The starting design is a 70-residue minibinder set against a C2 domain-containing protein from Anaeramoeba flamelloides.

Target sequence: MNNLYVRVIEAKGIHGADLGGKSDPYCVLKINDEEINKKRKKKGFEFAGKTSTKTKTLHPKWSETFILETIPGDEETDFLRVQLFDHDKVSNDDSIGMVKIPLSTFVNGQPHDGWYDIKPMKKEKAKGQIHLLVHYCPVGVPFVRRDF

Starting binder: MEEKLKEKLAKRFNVELKNVGNVELTPLPNDKDYPYEFRVLNLPSAGDDSEPVYAFVKVSKEDAKELESQ

This is the structural model for those sequences.
């Protein structure tokens, strides 16, 4: 099994959905789409990441690190999915947008520090960027926390 | 159940079992395929370990039965 370490550092300039023009953002991290993951749901553990919810901000700062399991050999077709949501205590959480990054982006064995444009998941307005540190650690590549 | 889960996670992430942190269990009564979600505080690499690494793991109904039967 290969390990993917992801630090969700911050986002900036995200779309505000609440009345005050702000949001209560959090992120959910997964490998691949739900359709692929449904085919795997009978066969063991499902790994994800979920950040804390930040209150009333368009510039959330999380700095939270997650480990995800990846399958060796599928880096050209597999991707990291980071979805941003606006938490709502009364109704369903609304999508702020998402980032979808091929795992092939990270396969050089070094930490990758990047800002990614937030795209719409449906027809919602999506704007801003999210800052991620990603370290793809296949067998034989150690995770070096000091650089992360 | 939690001890067996820690053993499986230590093997999967190639870390020593003593370095797998506490496990927080959340039942998911509306999820028939994955009845439990665990939040696992992962443990340090060699050197600086000031920031935790988290894993959120949904456990299948089949694996939950295996973990309970230890």
């Amino acid at each position: 099994m290969n390990n993917l370490y992801v630090r969700v550092i911050e986002a900036k300039g995200i779309h505000g959905a609440d009345l005050g023009g702000k949001s209560d953002p959090y992120c959910v991290l997964k490998i691949n789409d739900e359709e692929i993951n449904k085919k795997r749901k009978k066969k063991g553990f499902e790994f994800a990441g979920k950040t804390s919810t930040k209150t009333k901000t368009l510039h959330p700062k999380w700095s939270e690190t997650f480990i995800l399991e990846t399958i060796p050999g599928d880096e050209e077709t597999d991707f990291l999915r980071v979805q941003l949501f606006d938490h709502d205590k009364v109704s369903n959480d609304d999508s702020i947008g998402m980032v979808k990054i091929p795992l092939s982006t990270f396969v050089n064995g070094q930490p990758h520090d990047g800002w990614y444009d937030i795209k719409p998941m449906k027809k919602e307005k999506a704007k801003g960027q999210i800052h991620l540190l990603v370290h793809y650690c296949p067998v034989g590549v150690p995770f070096v926390r000091r650089d992360f | 159940m939690e001890e067996k889960l820690k053993e499986k996670l230590a093997k999967r992430f190639n870390v020593e079992l003593k370095n797998v942190g506490n496990v927080e269990l959340t039942p998911l009564p509306n999820d028939k395929d994955y009845p439990y979600e665990f939040r696992v505080l992962n443990l340090p690499s060699a050197g600086d370990d000031s920031e935790p690494v988290y894993a959120f793991v949904k456990v299948s109904k089949e694996d939950a039965k295996e973990l309970e039967s230890q």

The binder's third strand forms backbone hydrogen bonds with two stretches of the target, Glu46 and Ala48 in one and Thr65 and Ile67 in the other. Its first helix lies over the target's Phe45 and Phe47, and its second reaches Gly44 and Phe45. All structures and outcomes here are computed, not measured. Each mutant is made from the running best, initially the starting design.

## Ala55→Gln

In the computational screen, Ala55→Gln is predicted to weaken binding. The alanine, in the third strand, only grazes target Ala48 and Ile67. Glutamine may be too large there, but the mutant cannot be placed reliably, so the explanation is tentative. Alanine stays.

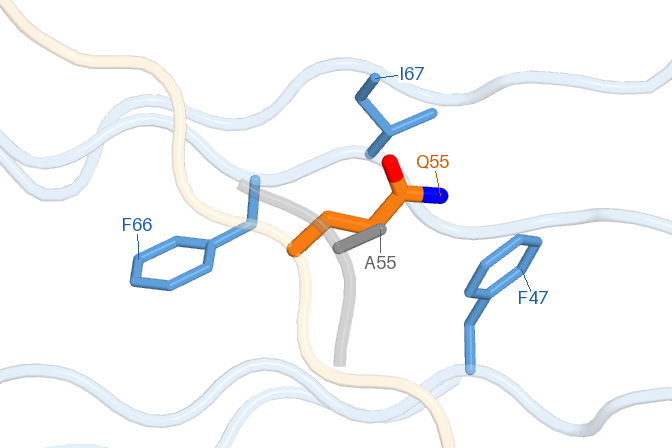
Ala55→Gln, with the old side chain gray, the new one orange, and target Phe47, Phe66 and Ile67 blue. These views use one predicted model apiece and draw its polar contacts as dashes; some don't hold up in repeat predictions, and the text doesn't count them.

## Ser45→Asp

The binder carrying Ser45→Asp roughly matches the running best in predicted binding. Both loop residues just brush target Arg145, and the added negative charge forms no salt bridge with it. Serine is retained.

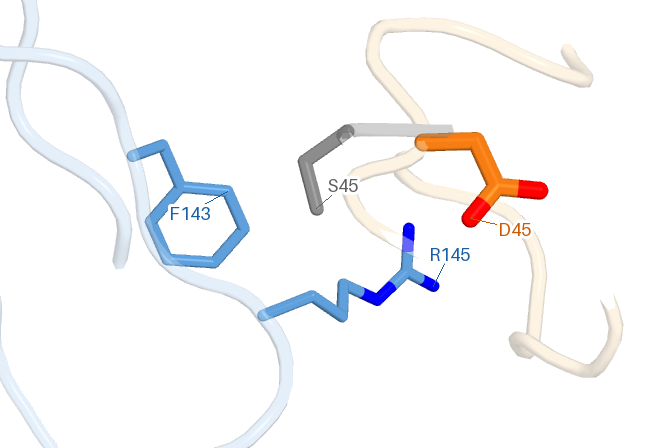
Ser45→Asp with target Phe143 and Arg145.

## Lys8→Glu

In the Lys8→Glu mutant, the modelled interaction is strengthened. Either side chain rests against target Phe45 from the first helix, while binder Phe13 gains a backbone hydrogen bond to target Asn3 and contact with Glu69. The charge reversal may help the helix settle, and Glu8 is carried forward.

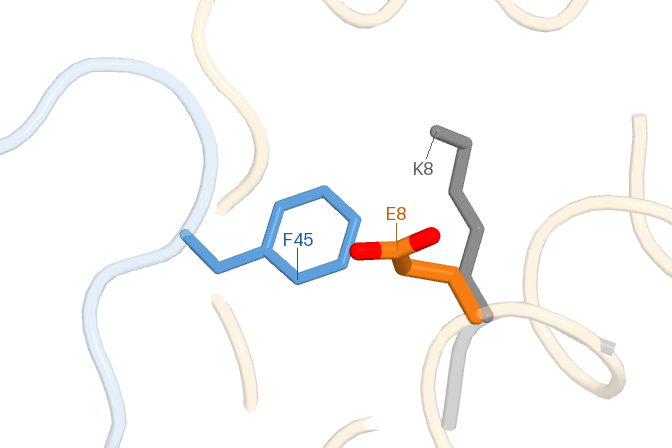
Lys8→Glu with target Phe45.

## Ser50→Phe

Carrying Ser50→Phe, the binder is expected to bind like the running best. Neither residue makes lasting contact with the target from this loop, so the ring apparently adds nothing. Serine remains.

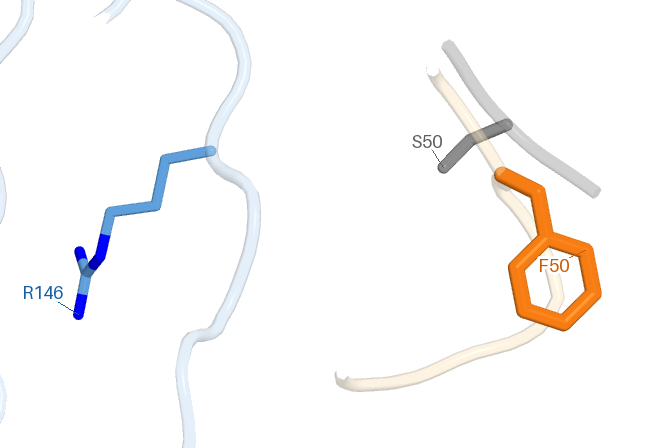
Ser50→Phe with target Arg146.

## Glu62→Leu

Glu62→Leu is predicted to leave binding essentially unchanged. The glutamate, in the second helix, has no consistent partner, and leucine only skims target Lys43. The replacement is set aside.

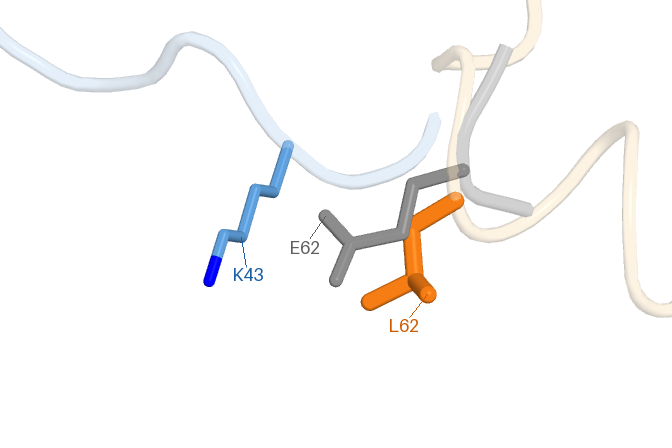
Glu62→Leu with target Lys43.

## Phe13→Ile

With Phe13→Ile, the binder about equals the running best in computed binding. This first-helix residue stops packing against target Asn3 and Glu69, but keeps its backbone hydrogen bond and still covers Phe47 and Ile67. That hydrophobic contact seems sufficient without a ring. Phenylalanine stays.

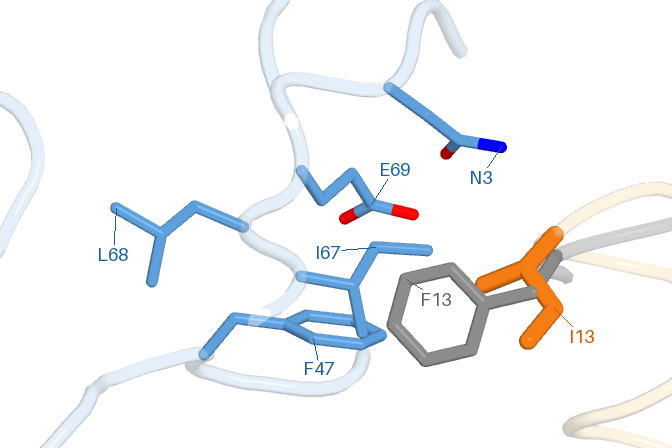
Phe13→Ile with target Asn3, Phe47, Ile67 and Glu69.

## Phe56→Trp

In the Phe56→Trp mutant, predicted binding is preserved. Both third-strand residues pair with the backbone of target Ala48 and lie against Gly49, Lys50 and Phe66. Tryptophan adds packing on Ala48 and a hydrogen bond to the Lys50 backbone, without evident benefit. It is not adopted.

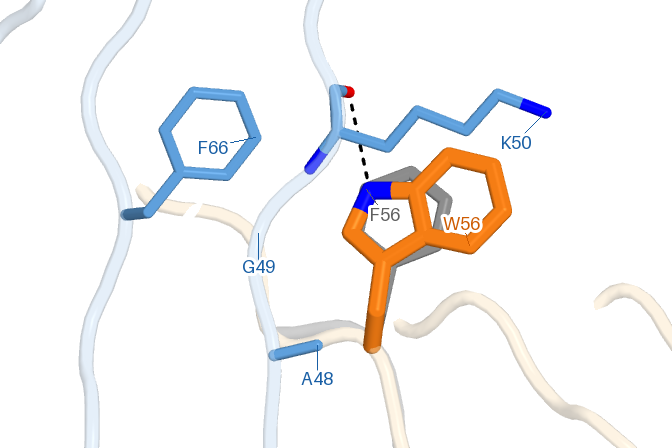
Phe56→Trp with target Ala48, Gly49, Lys50 and Phe66.

## Asp63→Ala

Carrying Asp63→Ala, the binder is predicted to bind better than the running best. In that design, the second-helix aspartate touches only target Gly44, hydrogen-bonding to its backbone. Alanine gives up that bond but meets both Gly44 and Phe45, although binder Leu9 leaves Phe45. A methyl group plausibly suits the aromatic surface better than a carboxylate. Ala63 is carried forward.

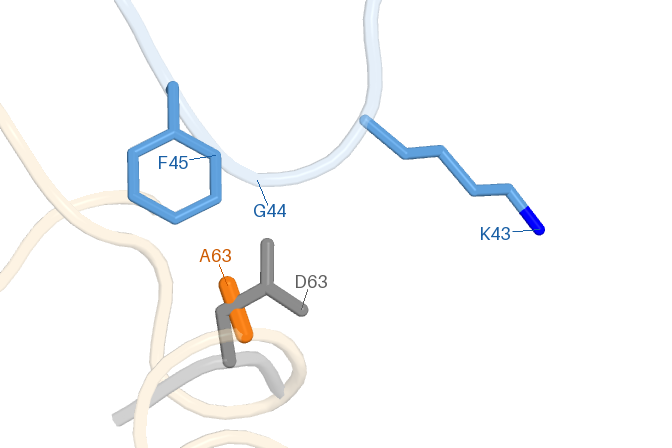
Asp63→Ala with target Lys43, Gly44 and Phe45.

## Ser45→Lys

The screen predicts little change in binding for Ser45→Lys. Serine here has no stable contact, and lysine scarcely reaches target Arg145. Elsewhere, binder Tyr34 meets target Gly44, and binder Lys58 moves clear of target Lys30. Since neither charge helps, position 45 appears peripheral, and serine stays.

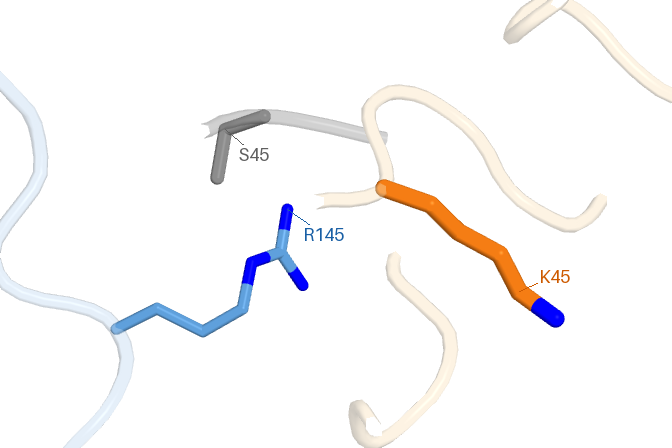
Ser45→Lys with target Arg145, the old binder overlaid on the new pose.

## Ala63→Asn

The binder bearing Ala63→Asn underperforms the running best in predicted binding. Asparagine keeps target Gly44 but loses Phe45, although binder Phe56 gains packing on target Ala48. Like aspartate, it is probably too polar or too large here. Alanine is retained.

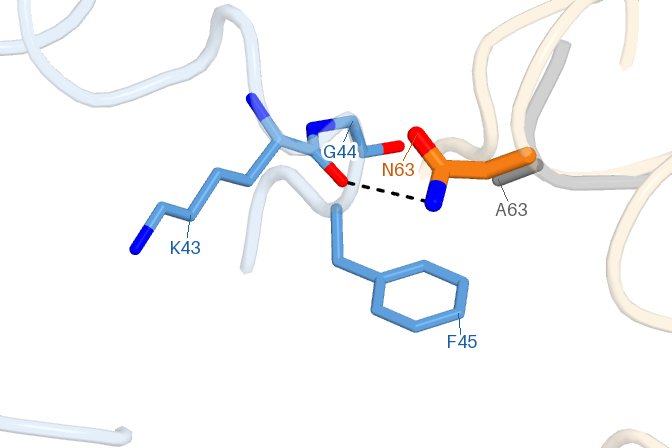
Ala63→Asn with target Lys43, Gly44 and Phe45.

## Asn42→Ile

In the Asn42→Ile mutant, the computed interaction is stronger. The second-strand asparagine has no persistent target contact, whereas isoleucine lightly touches target Ile67, and binder Phe56 gains packing on target Ala48. Isoleucine may extend the hydrophobic surface around Ile67, though the direct contact is slight. Ile42 is carried forward.

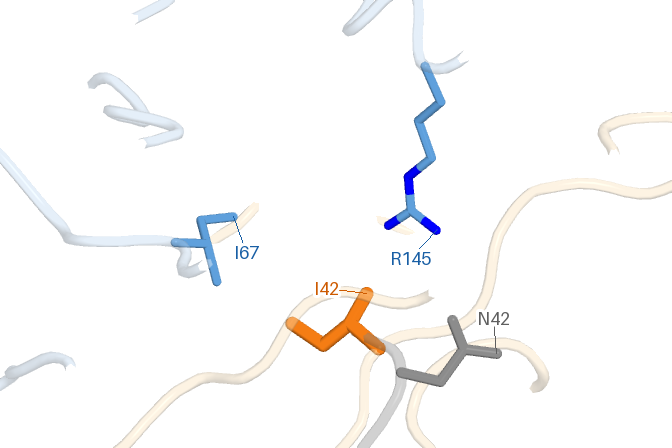
Asn42→Ile with target Ile67 and Arg145.

## Ala63→His

Carrying Ala63→His, the binder is expected to bind worse than the running best. Histidine still meets target Gly44 and Phe45, but Phe45 exchanges binder Leu67 for Leu5 and Leu9. Reaching the ring is therefore not enough, and the variants together suggest a need for something small and nonpolar. Alanine stays.

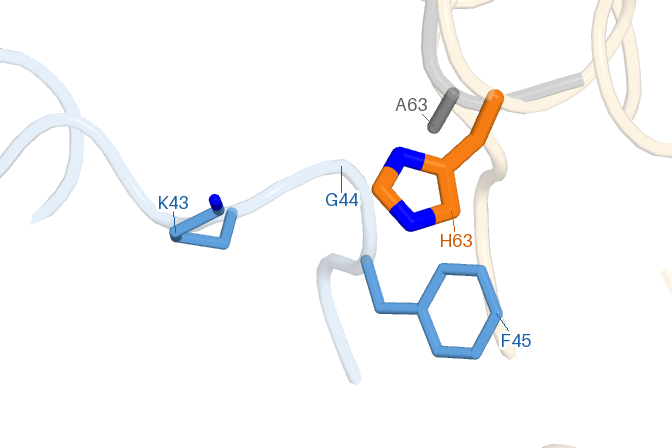
Ala63→His with target Lys43, Gly44 and Phe45.

## Tyr34→Arg

Tyr34→Arg is predicted to weaken binding. Both loop residues lie against target Glu46. Arginine adds a hydrogen bond to the backbone of target Lys42 but brings its positive charge near Lys41. Repulsion may contribute, as may shifts elsewhere, including lost packing by binder Phe56 and Leu67. Tyrosine remains.

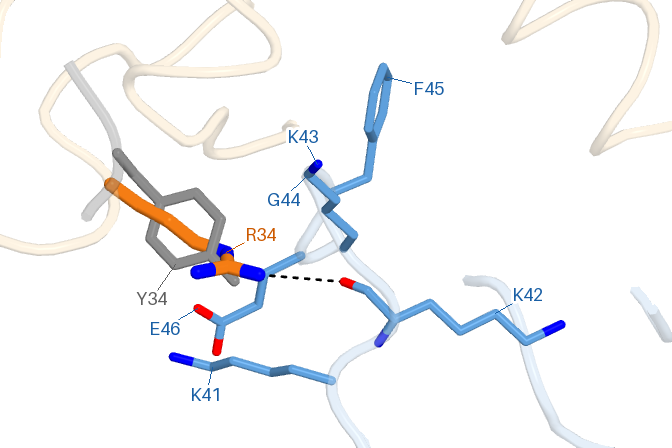
Tyr34→Arg with target Lys41, Lys42, Phe45 and Glu46.

## Phe13→Tyr

With Phe13→Tyr, the binder falls short of the running best in modelled binding. Tyrosine keeps the backbone hydrogen bond and contacts with target Phe47, Ile67 and Glu69, but no longer packs against Asn3. Isoleucine loses that packing harmlessly, so the likelier cost is fitting a hydroxyl into a largely hydrophobic site. Phenylalanine stays.

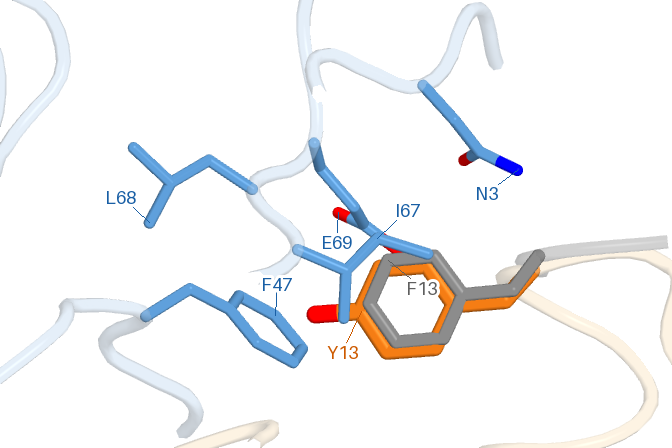
Phe13→Tyr with target Asn3, Phe47, Ile67 and Glu69.

## Ser50→Ile

In the Ser50→Ile mutant, the predicted interaction is strengthened. Serine by now contacts target Arg145, as does isoleucine. The gains lie elsewhere: binder Ile42 settles onto target Ile67, and binder Leu43 onto target Phe143 and Arg145, while binder Tyr54 leaves target Phe66. The branched side chain may shape the loop favorably. Phenylalanine's neutral result comes from a different background, so the two are not strictly comparable. Ile50 is carried forward.

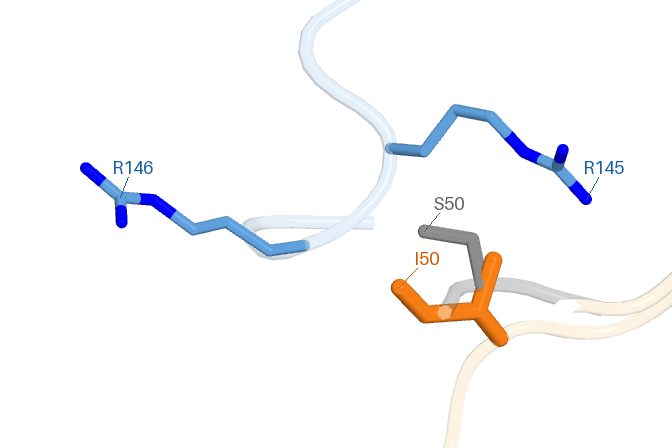
Ser50→Ile with target Arg145 and Arg146.

## Val59→Glu

Carrying Val59→Glu, the binder is predicted to bind far worse than the running best. Both third-strand residues touch target Phe45, but glutamate presumably pays heavily for shedding water beside a nonpolar ring. Binder Arg12, Ile42 and Leu43 also lose target Phe45, Ile67 and Phe143, respectively. Valine stays.

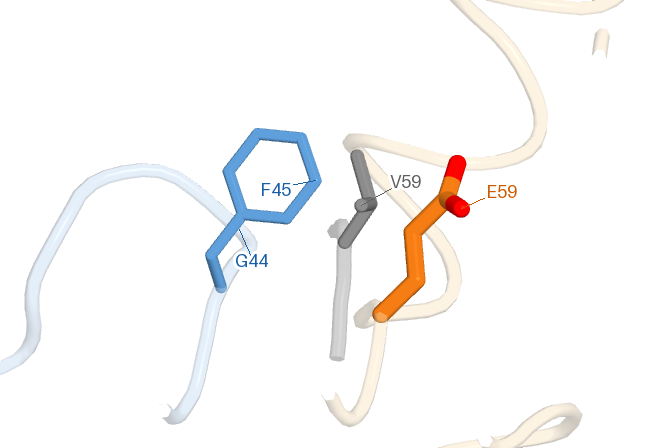
Val59→Glu with target Gly44 and Phe45.

## The resulting design

The best design combines Lys8→Glu, Asn42→Ile, Ser50→Ile and Asp63→Ala. Its interface is modelled with confidence, and its predicted binding is far better than that of the start.

Final binder: MEEKLKEELAKRFNVELKNVGNVELTPLPNDKDYPYEFRVLILPSAGDDIEPVYAFVKVSKEAAKELESQ

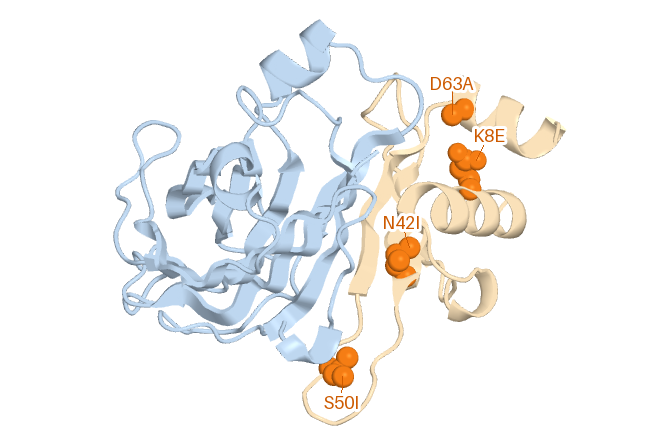
The final complex, with the target pale blue, the binder pale orange, and side chains that differ from the start as orange spheres.

The predictions favor a binder whose Tyr54, Phe56, Lys58 and Ser60 pair with the target's backbone, with mostly hydrophobic packing around them. Target Phe45 is best met by valine at binder position 59 and a small nonpolar residue at 63, with glutamate preferred to lysine at 8. Target Phe47 and Ile67 accept phenylalanine or isoleucine at binder position 13, and position 56 takes either phenylalanine or tryptophan. Isoleucines at 42 and 50 extend the packing toward target Ile67 and Arg145.

On the binder, the changes to avoid are glutamate at 59 above all, larger polar residues at 63 and probably 55, a hydroxyl on the ring at 13, and arginine at 34 near the target's lysines.